# Minibinder mutants against bacterial tRNA (guanine-N(7)-)-methyltransferase

The target was bacterial tRNA (guanine-N(7)-)-methyltransferase.

Target sequence: MRQRKVKDEEEKLAKHHQYTVANPKEYKGRWLELFNNQNEIYIEVGCGKGKFILTLAEQNPDKNYIAVEGRGSIILRALEKATLRELNNIIFLREYIRDIEDYFKEGEISGVYLNFSDPWPKDRHAKRRLTHSRYLEGYKRIIKPGYFIEFKTDNDELFKFALEEFTNNDMQVLDCTVDLHNTDLPAKCVTTEYEDKFNSTGKNINYCKVRIK

Starting binder sequence: MAYYIKHKGEILYYFTSNPDPEERAAGASAIASYLASLSPEEFEEFLKVARKARREAARRRREERQ

All structures and binding effects described here were computed, not measured.

## Phenylalanine 43 to alanine

This mutation was predicted to be damaging relative to the starting design. In the binder's second helix, Phe43 had rested against target Asp156 and Lys160. The mutant could not be placed reliably, perhaps because a methyl group could not replace the ring's broad surface.

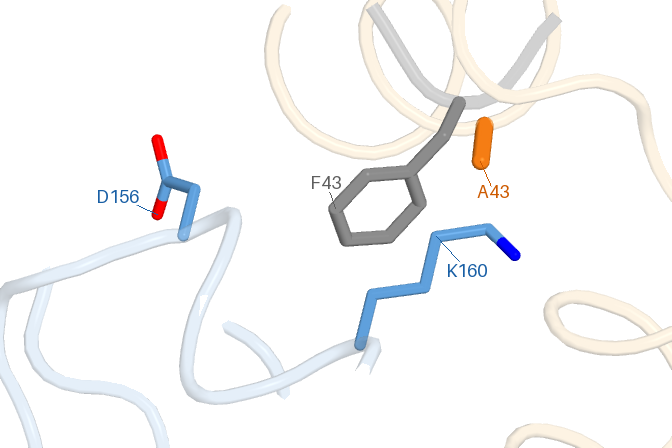
Phenylalanine 43 to alanine, overlaid on the earlier pose, with the old side chain gray, the new one orange, and target Asp156 and Lys160 blue. Here and below, any dashes link polar atoms that lie close in one sampled model; the text goes by what most predictions agree on, which may be fewer bonds.

## Arginine 54 to isoleucine

The Ile54 mutant was expected to be a far stronger binder and became the current lead. This second-helix position kept its contact with target Asp179 and traded Asn204 and a hydrogen bond to Gly202 for Asn182. Binder Arg51 newly reached target Val178 and Asn204, suggesting that the compact isoleucine left it room.

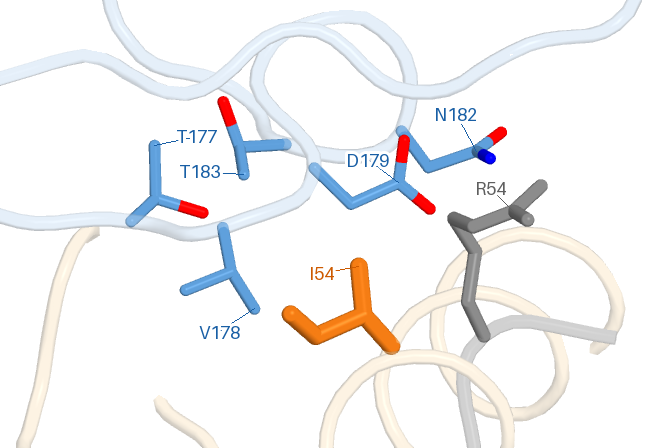
Arginine 54 to isoleucine near target Asp179 and Asn182, with the old binder overlaid on the new pose.

## Tyrosine 4 to glutamate, serine 17 to lysine, leucine 35 to alanine

Together these mutations were predicted to be advantageous, and all were carried forward. Strand position 4 had no lasting target contact either way, loop residue Lys17 met target Asp184, and Ala35 in the first helix only grazed target Leu163, where leucine had packed. Binder Met1 also engaged target Thr183 and Asp184. No single mutation could be credited.

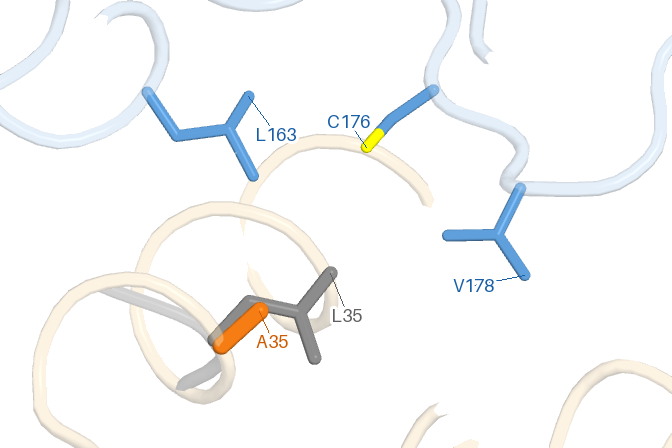
Leucine 35 to alanine beside target Leu163, Cys176 and Val178.

## Alanine 28 to methionine

A weaker binder than the current lead was expected with Met28. This first-helix position extended its reach from target Asp175 to Val173, Leu174 and Cys176, but binder Met1 lost its contacts. The added bulk may have shifted the binder.

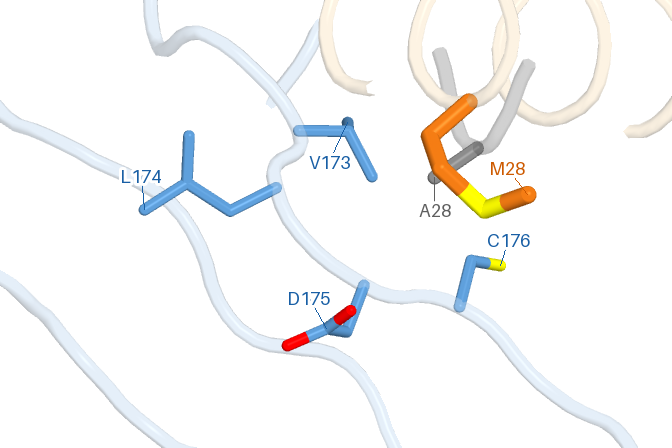
Alanine 28 to methionine against target Val173 through Cys176.

## Glutamate 22 to serine, serine 33 to threonine, phenylalanine 43 to isoleucine

This combination was predicted to be severely damaging. First-helix positions 22 and 33 made at most marginal contacts. Ile43 retained target Lys160 but lost Asp156, and binder Met1 disengaged. Removing the ring plausibly contributed, although its effect was not isolated.

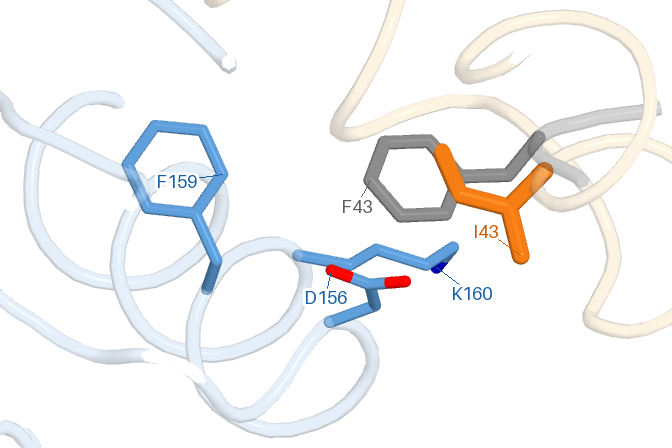
Phenylalanine 43 to isoleucine beside target Asp156, Phe159 and Lys160.

## Lysine 17 to serine

Restoring serine was predicted to be advantageous, and this mutant became the current lead. Lysine had leaned against target Asp184, whereas the small hydroxyl side chain hydrogen-bonded to it, and binder Met1 added packing there. The earlier triple mutant's gain therefore probably came from Glu4, Ala35 or both.

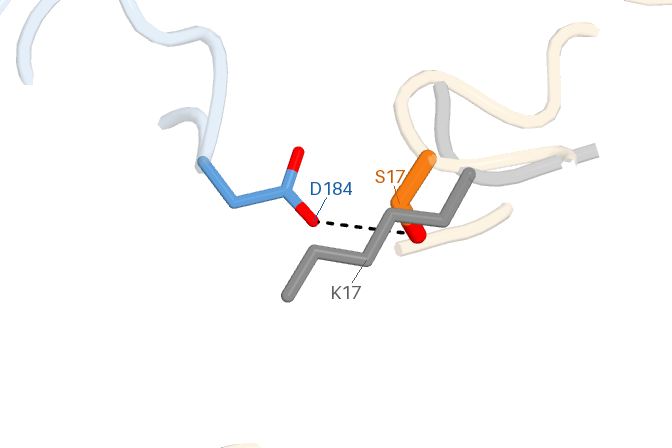
Lysine 17 to serine beside target Asp184.

## Arginine 61 to methionine

Methionine late in the second helix was predicted to be tolerated, but was not kept. Both side chains only brushed target Asp184. Binder Ser17 lost its hydrogen bond while Glu22 gained a salt bridge to target Arg211, with little net effect.

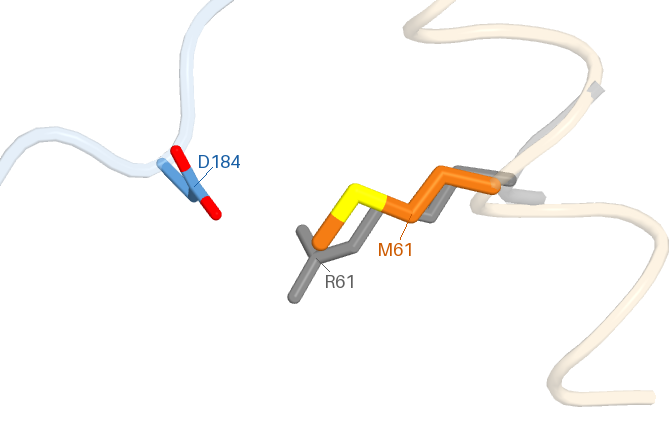
Arginine 61 to methionine near target Asp184.

## Serine 17 to tyrosine

The Tyr17 mutant was expected to be a much weaker binder. The hydrogen bond to target Asp184 disappeared, the ring found no stable partner, and binder Met1 let go of target Thr183 and Asp184. Tyrosine was probably too bulky for this loop.

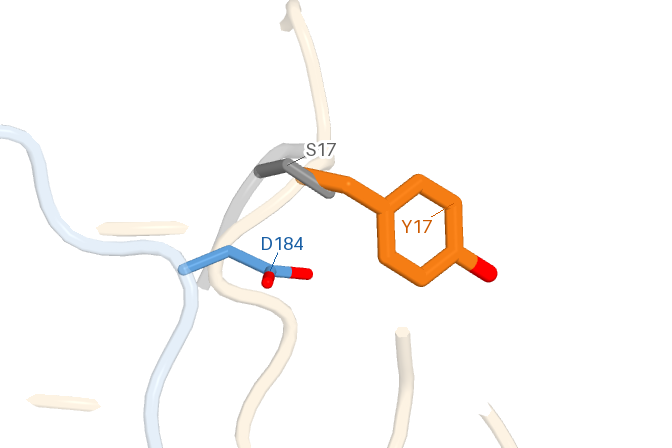
Serine 17 to tyrosine near target Asp184.

## Serine 39 to aspartate

This loop mutation was predicted to be tolerated, leaving the current lead unchanged. Aspartate, like serine, only skimmed target Lys160, and the opposite charges formed no salt bridge.

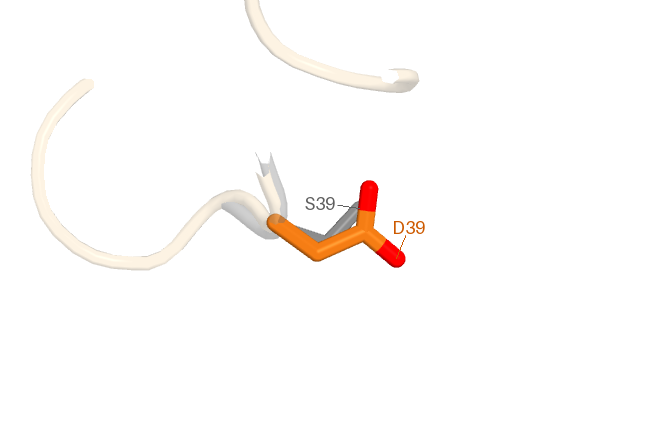
Serine 39 to aspartate, with no target residue near enough to draw.

## Glutamate 10 to isoleucine, serine 17 to aspartate, isoleucine 54 to glutamine

These mutations were expected to give a weaker binder. Strand position 10 stayed out of steady contact. Gln54 hydrogen-bonded to target Thr177 and the Asp179 backbone but lost Asn182. Asp17 replaced a hydrogen bond with a negative charge beside target Asp184, so repulsion may have contributed.

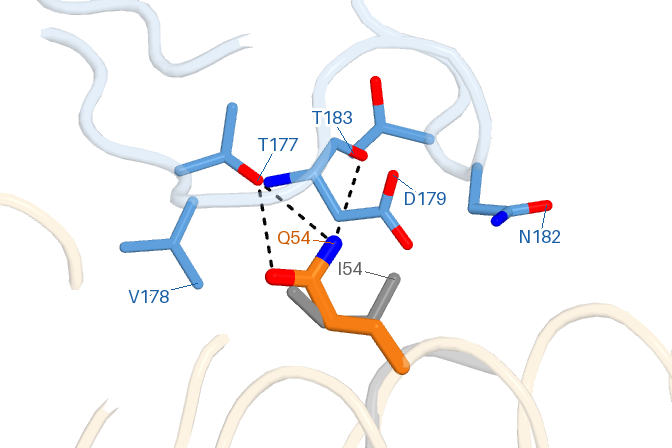
Isoleucine 54 to glutamine among target Thr177, Asp179 and Asn182.

## Isoleucine 54 to glutamate

Glutamate here was predicted to be highly damaging. It stayed against target Asp179 and exchanged Asn182 for Thr183, while binder Met1 lost its hold. A carboxylate probably suited the acidic neighbour much less than a hydrocarbon did.

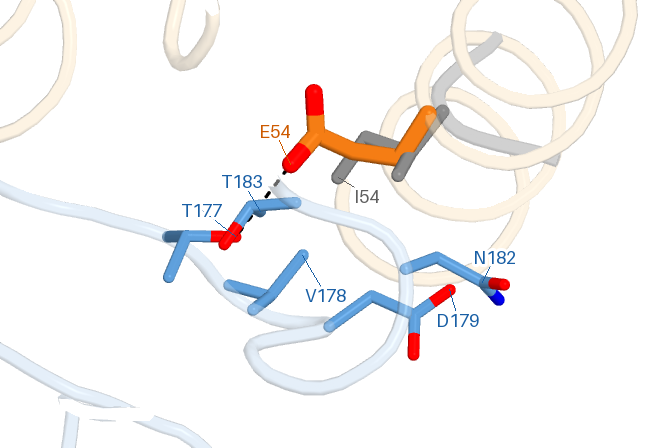
Isoleucine 54 to glutamate among target Asp179, Asn182 and Thr183.

## Tyrosine 3 to isoleucine, tyrosine 14 to glutamate, phenylalanine 43 to leucine

This mutant was expected to be a weaker binder. On the binder's strands, position 3 lost its faint contacts, and position 14 moved its hydrogen bond from the target's Cys176 backbone to Thr177. Leu43 kept target Lys160 but missed Asp156, as isoleucine had. Their individual costs could not be separated.

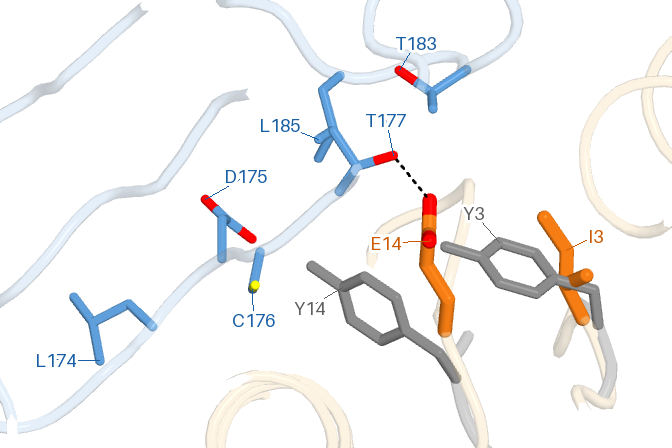
Tyrosine 14 to glutamate and tyrosine 3 to isoleucine near target Cys176 and Thr177.

## Serine 17 to arginine

A far weaker binder was expected with Arg17. It formed a salt bridge with target Asp184, yet binder Met1 lost its packing and backbone hydrogen bond. As with lysine, side-chain size seemed to outweigh complementary charge.

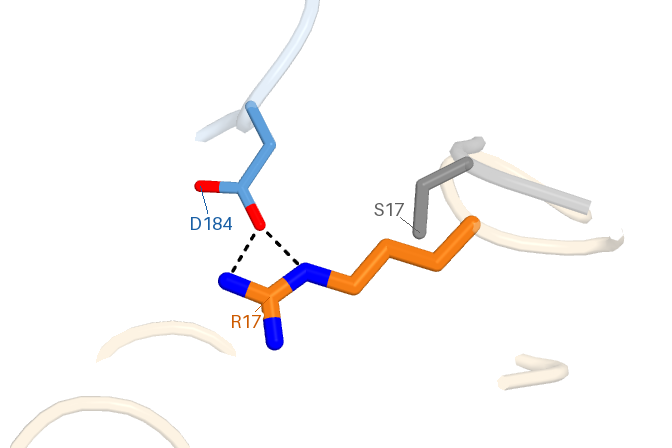
Serine 17 to arginine beside target Asp184.

## Arginine 24 to asparagine

This first-helix mutation was predicted to be damaging. Arginine had lightly touched target Leu174 and Asp175, while asparagine reached only Leu174. That small difference explained little, though binder Met1 and Ser17 also lost contacts with target Asp184.

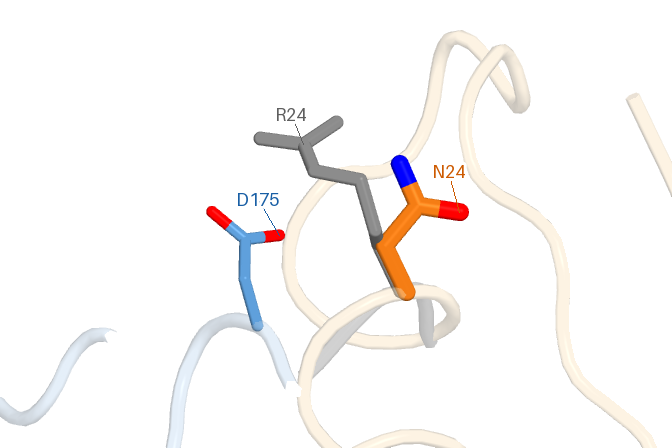
Arginine 24 to asparagine near target Asp175.

## Isoleucine 11 to lysine, isoleucine 31 to leucine, alanine 35 to leucine

The combined mutations were predicted to be very damaging. Strand position 11 remained without steady target contact, while Leu31 and Leu35 in the first helix packed more fully against target Cys176 and Leu163, respectively. Binder Ala36 lost target Leu163, but the contacts did not account for so large a decline.

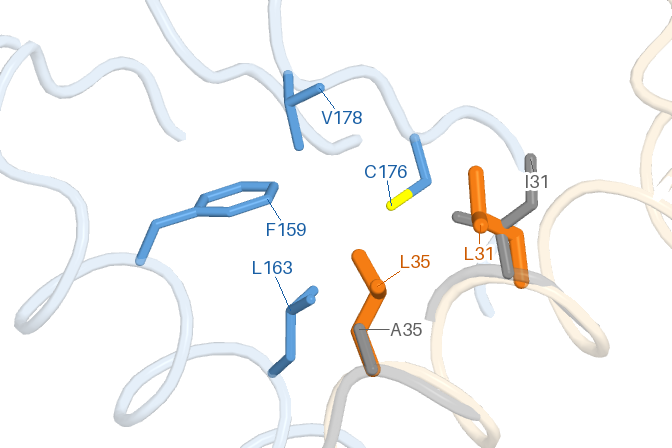
Alanine 35 to leucine and isoleucine 31 to leucine near target Leu163 and Cys176.

## Serine 17 to threonine, alanine 25 to tyrosine, arginine 51 to glutamate

This mutant was expected to be a much weaker binder, and its placement was uncertain. In the current lead, Ser17 bonded to target Asp184, first-helix Ala25 sat against target Leu174, and second-helix Arg51 formed a salt bridge with target Asp156. Charge reversal at 51 and crowding at 25 or 17 were all possible causes.

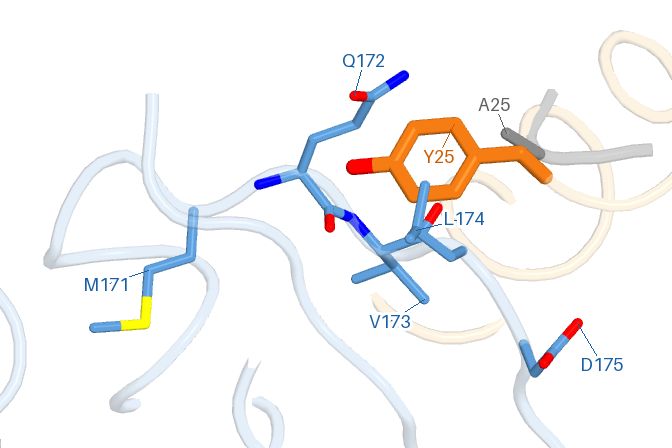
Alanine 25 to tyrosine, overlaid on the earlier pose, beside target Met171 through Asp175.

## Alanine 58 to leucine

Leucine was predicted to be tolerated at this second-helix position and was not adopted. It touched target Asn182 just as alanine had, so the larger side chain apparently added little.

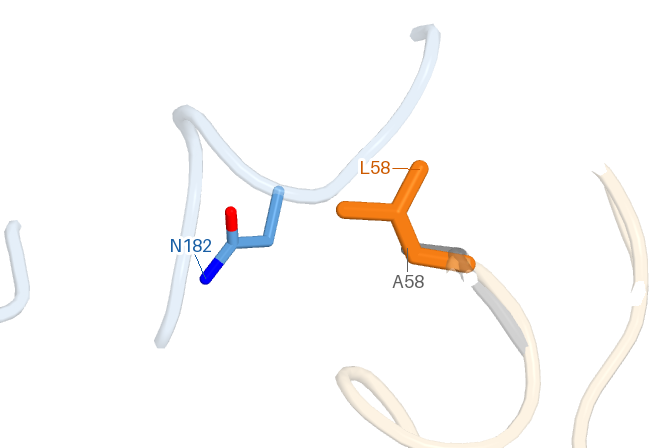
Alanine 58 to leucine beside target Asn182.

## Methionine 1 to serine

Serine at the binder's N-terminus was predicted to be damaging. Met1 had lain against target Thr183 and Asp184 and bonded to Asp184 through its backbone. Serine kept none of this, suggesting that the long nonpolar side chain held the terminus in place.

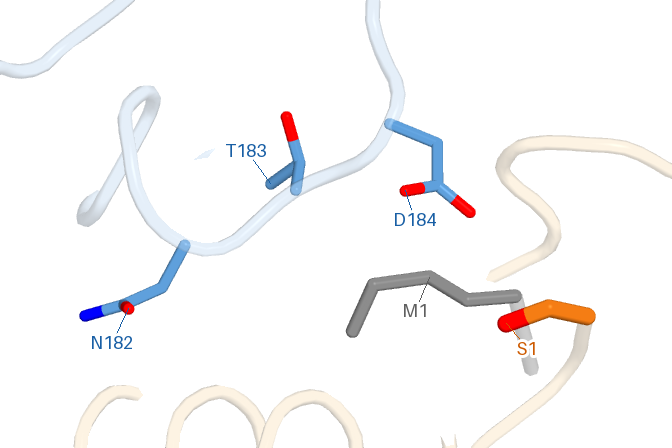
Methionine 1 to serine near target Asn182, Thr183 and Asp184.

## The final design and what the target favored

The best design carried tyrosine 4 to glutamate, leucine 35 to alanine and arginine 54 to isoleucine. It had a confidently modelled interface and was expected to be a far stronger binder than the start.

Final binder sequence: MAYEIKHKGEILYYFTSNPDPEERAAGASAIASYAASLSPEEFEEFLKVARKAIREAARRRREERQ

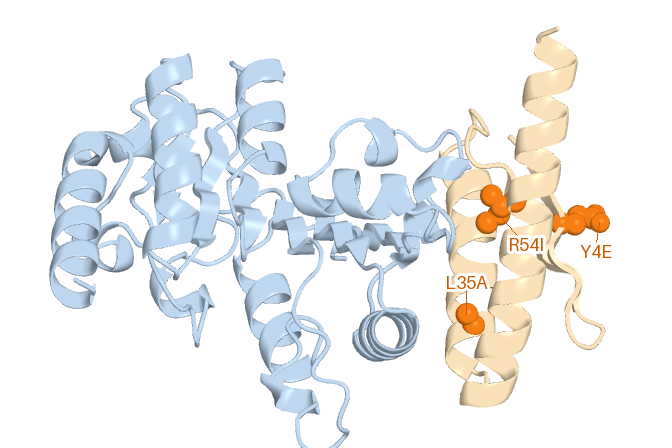
The final complex, with the target pale blue, the binder pale orange and side chains that differ from the start as orange spheres.

Along the binder's second helix, the predictions favored aromatic Phe43 against target Asp156 and Lys160, and nonpolar Ile54 against target Asp179 and Asn182. Between them, binder Leu47 packed against target Val178 and positively charged Arg51 paired with target Asp156, though neither was varied alone. Around target Asp184, the predictions favored a long nonpolar Met1 and a small Ser17, with binder Tyr14 bonding to the target's Cys176 backbone. The first helix met the target through small residues: Ala25, Ala28, Ser29, Ala32 and Ala36.

The predictions argued against bulk at binder positions 17 and 28, either charge at 54, and smaller replacements for Met1, Arg24 or Phe43. A new local contact was a poor guide on its own, especially when Met1 came away from the target.